Researcher: The target is a bacterial TfoX N-terminal domain-containing protein: MSAKKTASAIPAAKLALYDRLLATDQGIERKGATIPYTSTNGKMFTYLSPTGDLRLRLPDEDRDAFMKKYRTKPVVQSDVVMKDWVGVPSALFARTAELKPYLAMSRAYAARLGTKKGPSATSSRPGRPPAARAPARRTTPSR

The starting nanobody, numbered sequentially along its chain, is: EVQLVESGGGVVQPGGSLRLSCVASRIDFKSSSFAWYRQTPGNQRDWLATIFSFGDTEYADSVKGRFTVSRDNAKNTVYLQMNSLRPEDTALYYCRDEIYGYWGQGTLVTVSS

Backbone model:
Amino acid sequence: MSAKKTASAIPAAKLALYDRLLATDQGIERKGATIPYTSTNGKMFTYLSPTGDLRLRLPDEDRDAFMKKYRTKPVVQSDVVMKDWVGVPSALFARTAELKPYLAMSRAYAARLGTKKGPSATSSRPGRPPAARAPARRTTPSR
Amino acid sequence: EVQLVESGGGVVQPGGSLRLSCVASRIDFKSSSFAWYRQTPGNQRDWLATIFSFGDTEYADSVKGRFTVSRDNAKNTVYLQMNSLRPEDTALYYCRDEIYGYWGQGTLVTVSS
């Protein structure tokens, strides 16, 4: 009896589709031993579910448009809706050229995560230094 | 509302160690991923390390081998173990929930030469 068992066996065809999609961008490296995924600066932007279904991370408006266009749903994991994440229907997964712009969008979105300053999610434009009231160490208002 | 509270910052000599904690509340902790960042005055926030919900970790090159991120799902806590600390590690350290984007308030680490 073969001692080699595939735990959480992702179908080879699904993994091949994933690799084909990722190859459209030479700057992307597939990571993960059990759950294949991609990331930039520690921000995950795609992964395969244990059954080989592609998940994409998209900005809210683009995620909503994607779900409407392809009639797909948010990712739910352990009864929790995963913010920013959307499932890719199996038929679309096979359409590499159609997915390429979404892969690029997802990577660009992930690269911007965590670069914004600020407290809660209501901050709009962090990172722009306040010109007149920069935290001046010794500012006096005599100017 | 979601809260992330960092602690464990303080003053340490070069070569020393510190462990930072980030306690999360009102969030499904085990389904979330978390990251540590640091910020020095006048600079952008630098990503340091991420721990994903599935347990994998990633590190920025500047801290790889010295810093270790971990999580305890039973305590809703993320840790950053910082070893071999250097003066350039002096910064305000933040944790962030990487699914919803919430930030903690930060904890100050000072490595005095």

Modeller: All structures and effects here are computed, so real binding may differ.

Researcher: What does Arg96 to Asn, in the binder's CDR3, do in the first round?

Modeller: Predicted affinity is higher. Arginine rests against the target's Gly114, while asparagine hydrogen-bonds to its Lys43, and a neutral amide plausibly suits that positive neighbor better. The binder also shifts, letting its Glu98 form a salt bridge with target Arg57 and its Asp28 leave target Val80 to bond with Ser78. This becomes the running best.

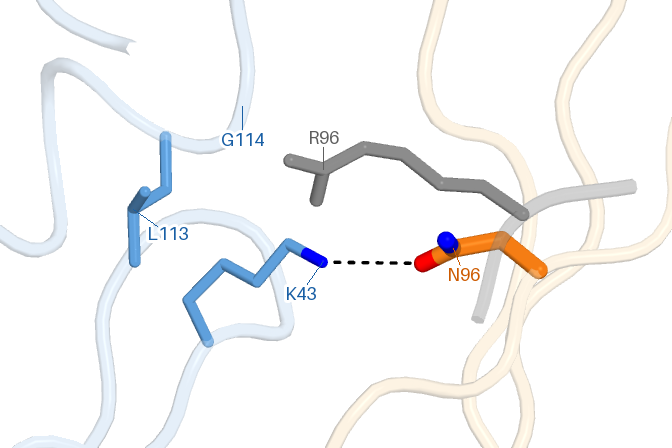
Arg96 to Asn near target Lys43 and Gly114, with the old side chain gray, the new one orange and target residues blue. Dashes in these pictures mark polar contacts in a single prediction; some don't hold up in repeat predictions, and the text doesn't count them.

Researcher: From there, what about Asp56 to Asn in CDR2, with Asn96 to Arg and Tyr100 to Glu in CDR3?

Modeller: That design is far less likely to bind, by the model. In the running best, Asp56 bonds to the target's Ala33 backbone, Asn96 bonds to its Lys43, and Tyr100 covers its Val80 and Met82. The variant cannot be placed reliably, so its contacts are unknown and no single substitution takes the blame.

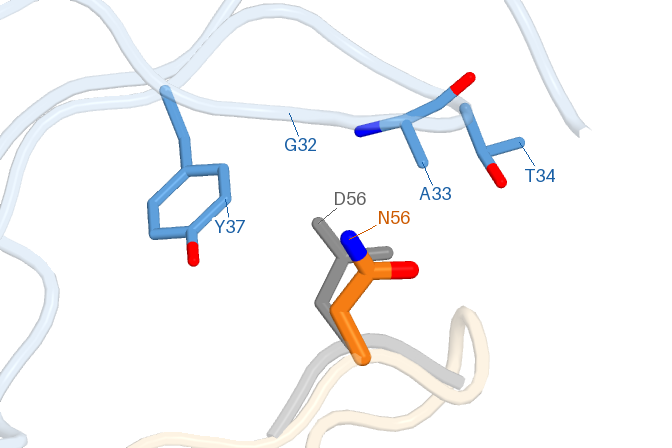
Asp56 to Asn, overlaid on the earlier pose, near target Ala33 and Tyr37.

Researcher: And Phe52 to Ile and Glu58 to Arg in CDR2, plus Ile99 to Gly in CDR3?

Modeller: Predicted affinity is much lower, with no dependable pose. Phe52 normally lies against the target's Tyr37 and Met44, and Ile99 against its Met82. Glu58 pairs with target Lys31 and hydrogen-bonds to Tyr37 and Ser39 there. Reversing that charge and removing nonpolar surface could both hurt.

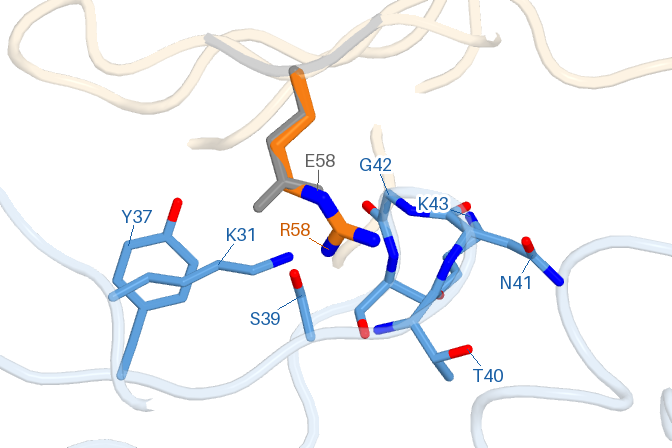
Glu58 to Arg, overlaid on the earlier pose, near target Lys31, Tyr37 and Ser39.

Researcher: How does Thr50 to Ile in CDR2 fare alongside Tyr100 to Leu?

Modeller: The pair is computed to be strongly unfavorable. Isoleucine lacks the hydroxyl that bonds threonine to the target's Gly42 backbone, and hardly reaches that residue. Leucine only grazes target Val80, where tyrosine covers both Val80 and Met82. Either loss might be responsible.

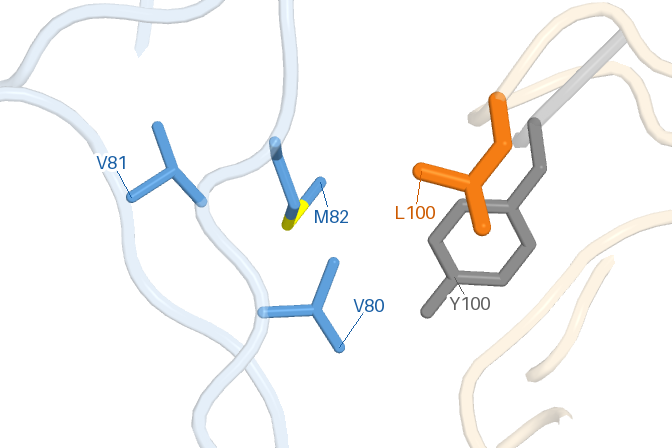
Tyr100 to Leu beside target Val80, Val81 and Met82.

Researcher: Suppose the binder takes Asp28 to Glu in CDR1, Phe54 to Asp in CDR2, and Tyr100 to Asp.

Modeller: These are expected to reduce affinity greatly, and no reliable placement emerges. Asp28 ordinarily bonds to target Ser78, while Phe54 nestles among the target's Thr34, Ile35, Tyr37 and Met44. Replacing the rings at 54 and 100 with acids probably suits their largely nonpolar partners poorly, though the effects cannot be separated.

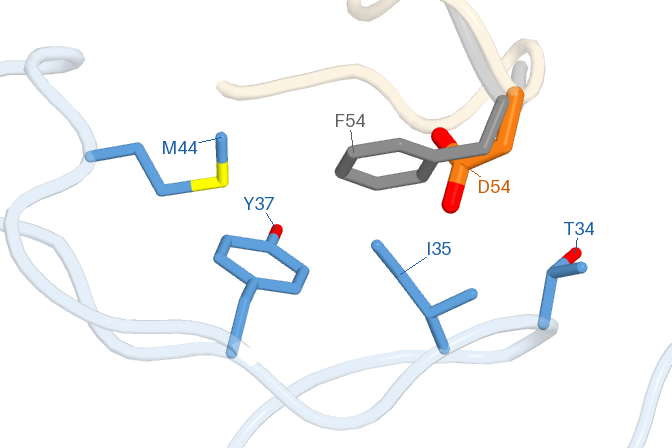
Phe54 to Asp, overlaid on the earlier pose, among target Thr34, Ile35, Tyr37 and Met44.

Researcher: What follows from Ser31 to Tyr in CDR1, with Phe54 to Met and Asp56 to Glu?

Modeller: Much lower predicted affinity. Tyr31 touches the target's Gln77 and Ser78 without serine's hydrogen bonds. Met54 keeps target Ile35 and Met44 but loses Thr34 and Tyr37, and Glu56 stays against target Tyr37 without bonding to Ala33. Preserving greasiness or charge may not be enough when shapes change.

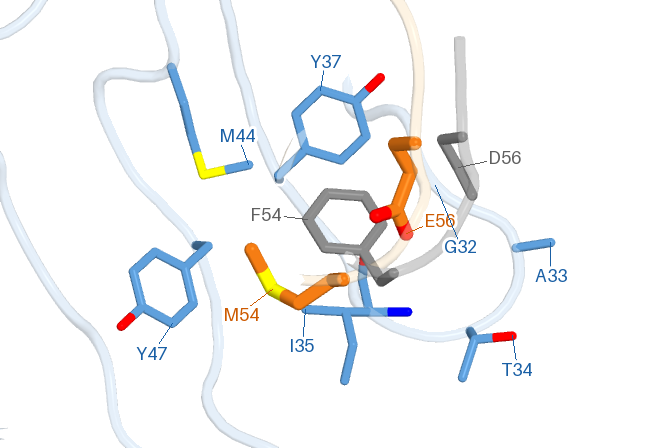
Phe54 to Met and Asp56 to Glu near target Ala33, Ile35, Tyr37 and Met44.

Researcher: What about the binder's Asp56 to Pro alone?

Modeller: By the model, binding is far less likely. Proline still meets target Tyr37 but gives up the bond to the Ala33 backbone, and its rigid ring may distort CDR2. The shifted binder gains contacts with target Thr115 and Pro126, which evidently do not compensate.

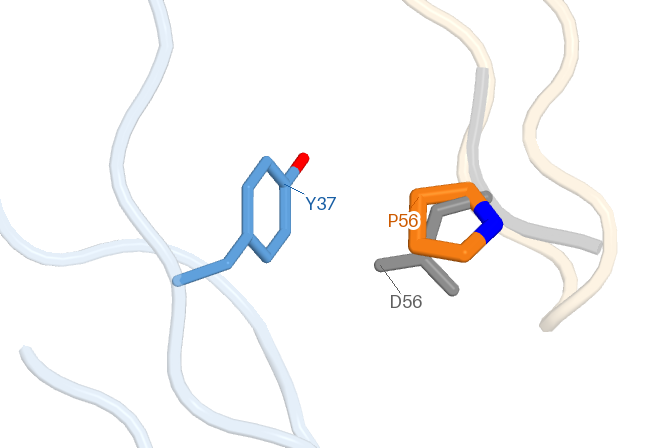
Asp56 to Pro beside target Tyr37, with the old binder overlaid on the new pose.

Researcher: This round combines Ser31 to Val with Ile99 to Arg in the binder.

Modeller: Predicted affinity is about unchanged, so the running best stays. Valine only brushes the target's Gln77 and Ser78, and arginine skims the area around its Met82, where isoleucine sits snugly. Binder Glu58 gains a bond to the target's Gly42 backbone, but the contacts do not clearly explain why the losses cost so little.

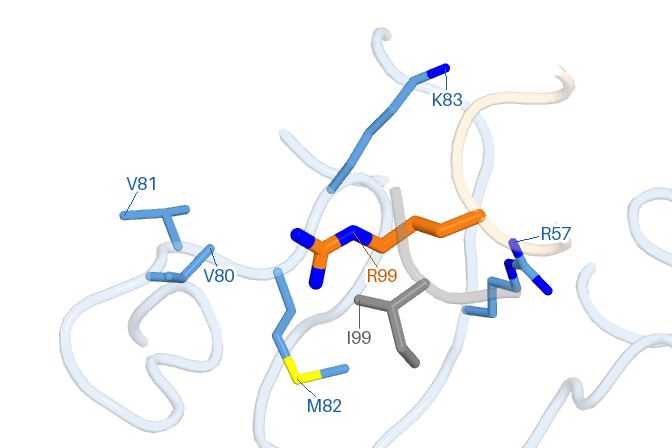
Ile99 to Arg near target Arg57, Met82 and Lys83.

Researcher: And the binder's Asp56 to Asn by itself?

Modeller: It is computed to be highly unfavorable. Although similar in size, asparagine loses the bond to the target's Ala33 backbone and scarcely meets its Tyr37. Together with the proline result, and the round containing glutamate, this suggests the site needs a carboxylate at aspartate's reach.

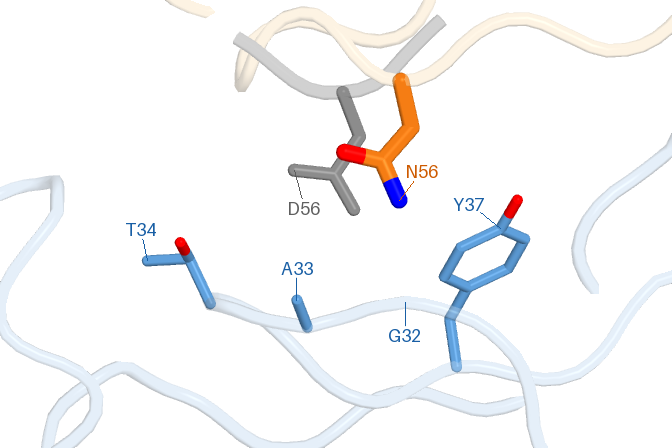
Asp56 to Asn beside target Gly32, Ala33 and Tyr37.

Researcher: What if Asp56 to Pro comes with Glu98 to Asp and Tyr100 to Glu in CDR3?

Modeller: Predicted affinity is far lower. Pro56 again lacks the bond to target Ala33. Asp98 keeps salt bridges to target Lys43 and Arg57 but loses the backbone hydrogen bond with the latter. Glu100 trades contact with target Val80 and Met82 for a salt bridge to Lys83. Proline alone could account for a large drop, so the others are hard to judge.

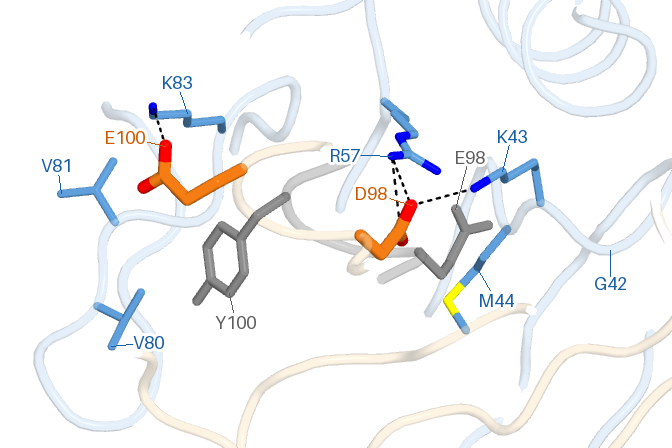
Glu98 to Asp and Tyr100 to Glu near target Lys43, Arg57 and Lys83.

Researcher: How does the binder respond to Phe54 to Ile?

Modeller: That substitution is expected to reduce affinity sharply. Isoleucine leaves the ring's place against target Ile35, Tyr37 and Met44, and only glances off Gly32 through Thr34. Binder Asp56 also loses its bond to target Ala33. A broad, flat ring seems to fill this patch and help position the loop.

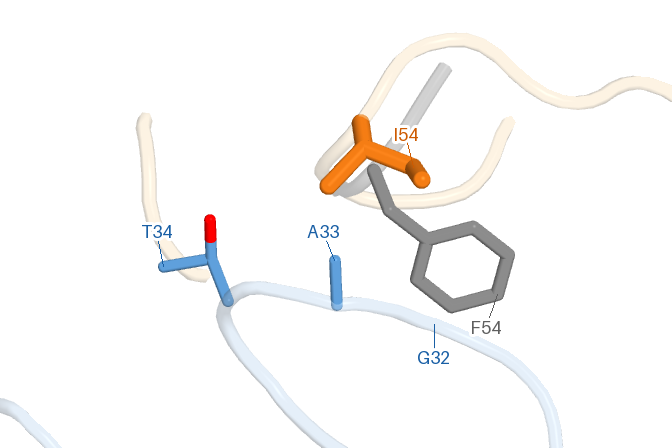
Phe54 to Ile near target Gly32, Ala33 and Thr34, with the old binder overlaid on the new pose.

Researcher: And Thr50 to Ala in CDR2?

Modeller: The design is less likely to bind, by the model. Alanine still touches target Gly42 but cannot bond to its backbone, and binder Ile99 slips off target Met82. Isoleucine at 50 loses the same bond, which points to threonine's hydroxyl as useful.

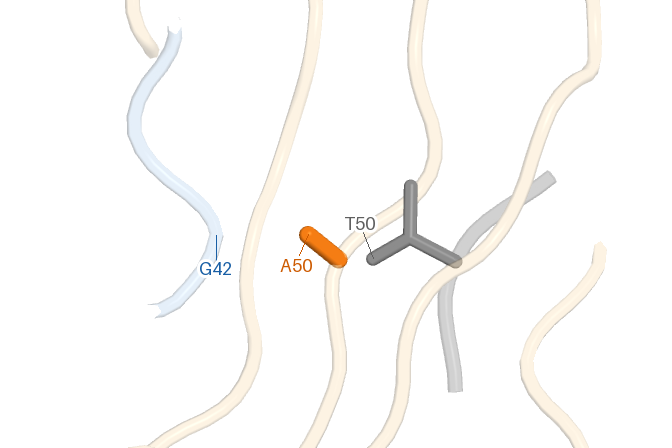
Thr50 to Ala beside target Gly42.

Researcher: What does Ser31 to Gln do in CDR1?

Modeller: It leaves predicted affinity about the same and is not carried forward. Glutamine still touches and hydrogen-bonds to target Gln77, while the bond to Ser78 goes. That bond appears dispensable.

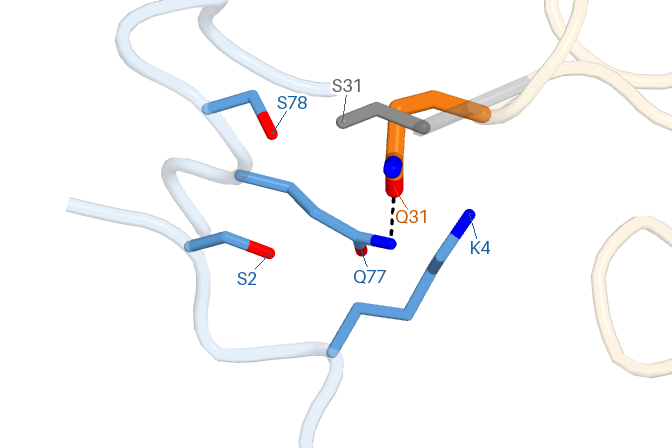
Ser31 to Gln near target Gln77 and Ser78.

Researcher: Consider Asp28 to Ile in CDR1 with Ser53 to Asn in CDR2.

Modeller: Together they are expected to enhance affinity. Position 28 exchanges a bond to target Ser78 for nonpolar contact with Val80, a natural partner for isoleucine. Ser53 has no steady contact, and Asn53 just brushes target Gln77. Binder framework Arg45 also gains a bond to the target's Lys116 backbone. The credit cannot be divided, and both substitutions join Asn96 in the running best.

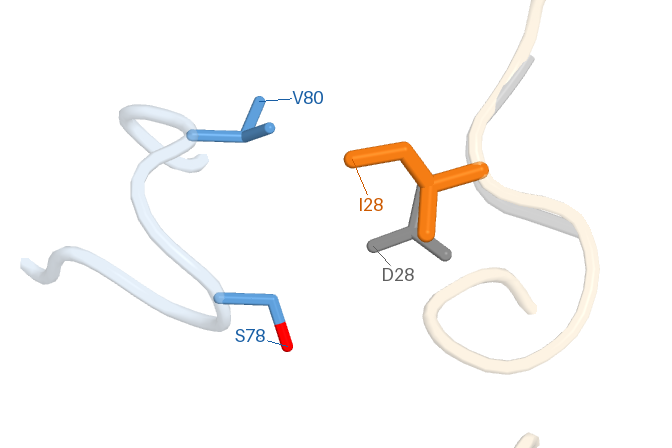
Asp28 to Ile near target Ser78 and Val80, with the old binder overlaid on the new pose.

Researcher: On that binder, what about Ser31 to Val, Asn96 to Arg and Glu98 to Asp?

Modeller: The combination is computed to be favorable and becomes the running best. Val31 replaces a bond to target Ser78 with close contact on Gln77, Val80 and Met82. Position 96 leaves target Lys43 for Gly114. The shorter Asp98 lets go of target Lys43 and Met44 but keeps its salt bridge and backbone bond with Arg57. Added nonpolar contact may outweigh the polar losses, but nothing isolates it or shows that arginine itself helps.

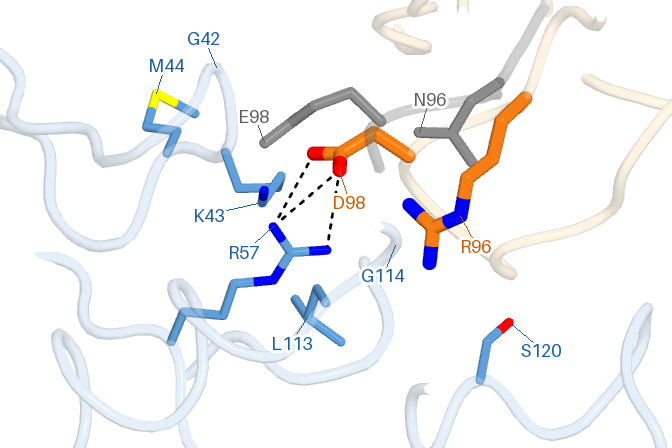
Glu98 to Asp and Asn96 to Arg near target Lys43, Arg57 and Gly114.

Researcher: How does Ile99 to Arg fare alone in this binder?

Modeller: Predicted affinity is lower. Isoleucine's contact with target Met82 gives way to a faint touch on Lys83, and binder Asp98 loses its backbone bond with target Arg57. A nonpolar side chain seems preferable here. In the earlier neutral round, the accompanying Val31 may have masked that cost.

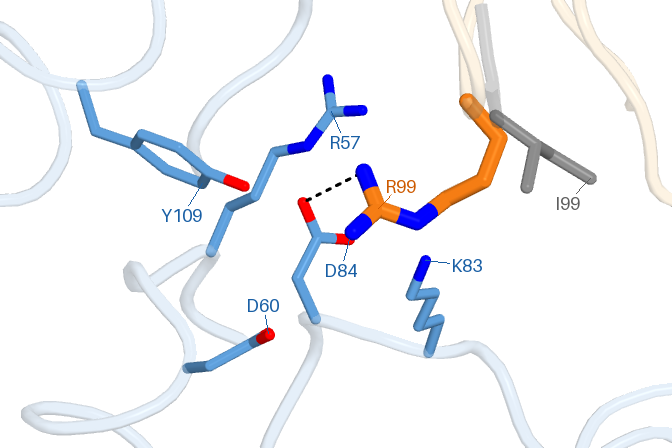
Ile99 to Arg near target Arg57 and Lys83, with the old binder overlaid on the new pose.

Researcher: And Ile99 to Arg together with Tyr100 to Glu?

Modeller: The model makes that binder far less likely to bind. Arg99 leaves target Met82 and bonds to the Val81 backbone. Glu100 forms a salt bridge with target Lys83, which tyrosine now only skims. However, binder Arg96 ends up near the like-charged target Lys43. Repulsion and lost nonpolar contact may outweigh the new bonds.

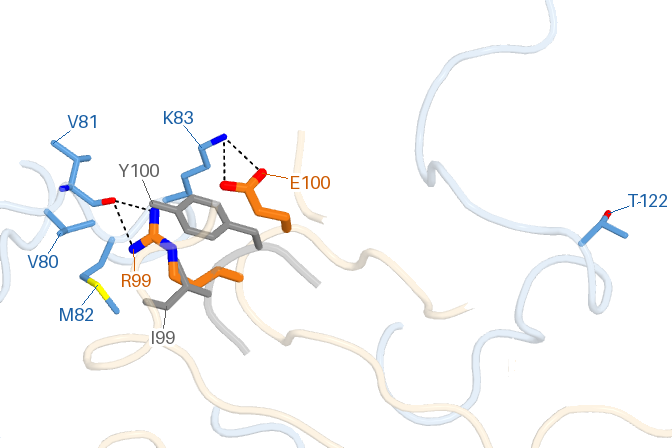
Tyr100 to Glu and Ile99 to Arg near target Val81, Met82 and Lys83.

Researcher: Which design is best overall?

Modeller: It carries Asp28 to Ile, Ser31 to Val, Ser53 to Asn and Glu98 to Asp, with Arg96 restored. Its interface is confidently modelled, and its predicted affinity is far higher than at the start: EVQLVESGGGVVQPGGSLRLSCVASRIIFKVSSFAWYRQTPGNQRDWLATIFNFGDTEYADSVKGRFTVSRDNAKNTVYLQMNSLRPEDTALYYCRDDIYGYWGQGTLVTVSS

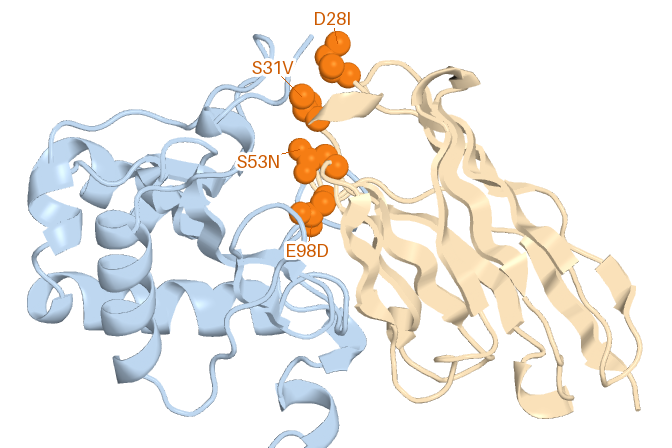
The final complex, with the target pale blue, the binder pale orange and side chains that differ from the start as orange spheres.

Researcher: So what does this target want from a binder?

Modeller: The predictions favor keeping the core of CDR2: an aromatic Phe54 against target Ile35, Tyr37 and Met44, a short acidic Asp56 at its Ala33 backbone, and Thr50's hydroxyl at its Gly42. Phe52's ring and Glu58's pairing with target Lys31 also look valuable, though they change only in combination.

Around the target's Val80 and Met82, they favor nonpolar binder residues: Ile28, Val31 and Ile99, the first two supported only by combined substitutions. An acid at binder position 98 serves target Arg57, while 96 can be Asn or Arg depending on context. They argue against reshaping binder positions 54 and 56 or making 99 positive, and every design with an acid at 100 fares far worse, even when it gains a salt bridge.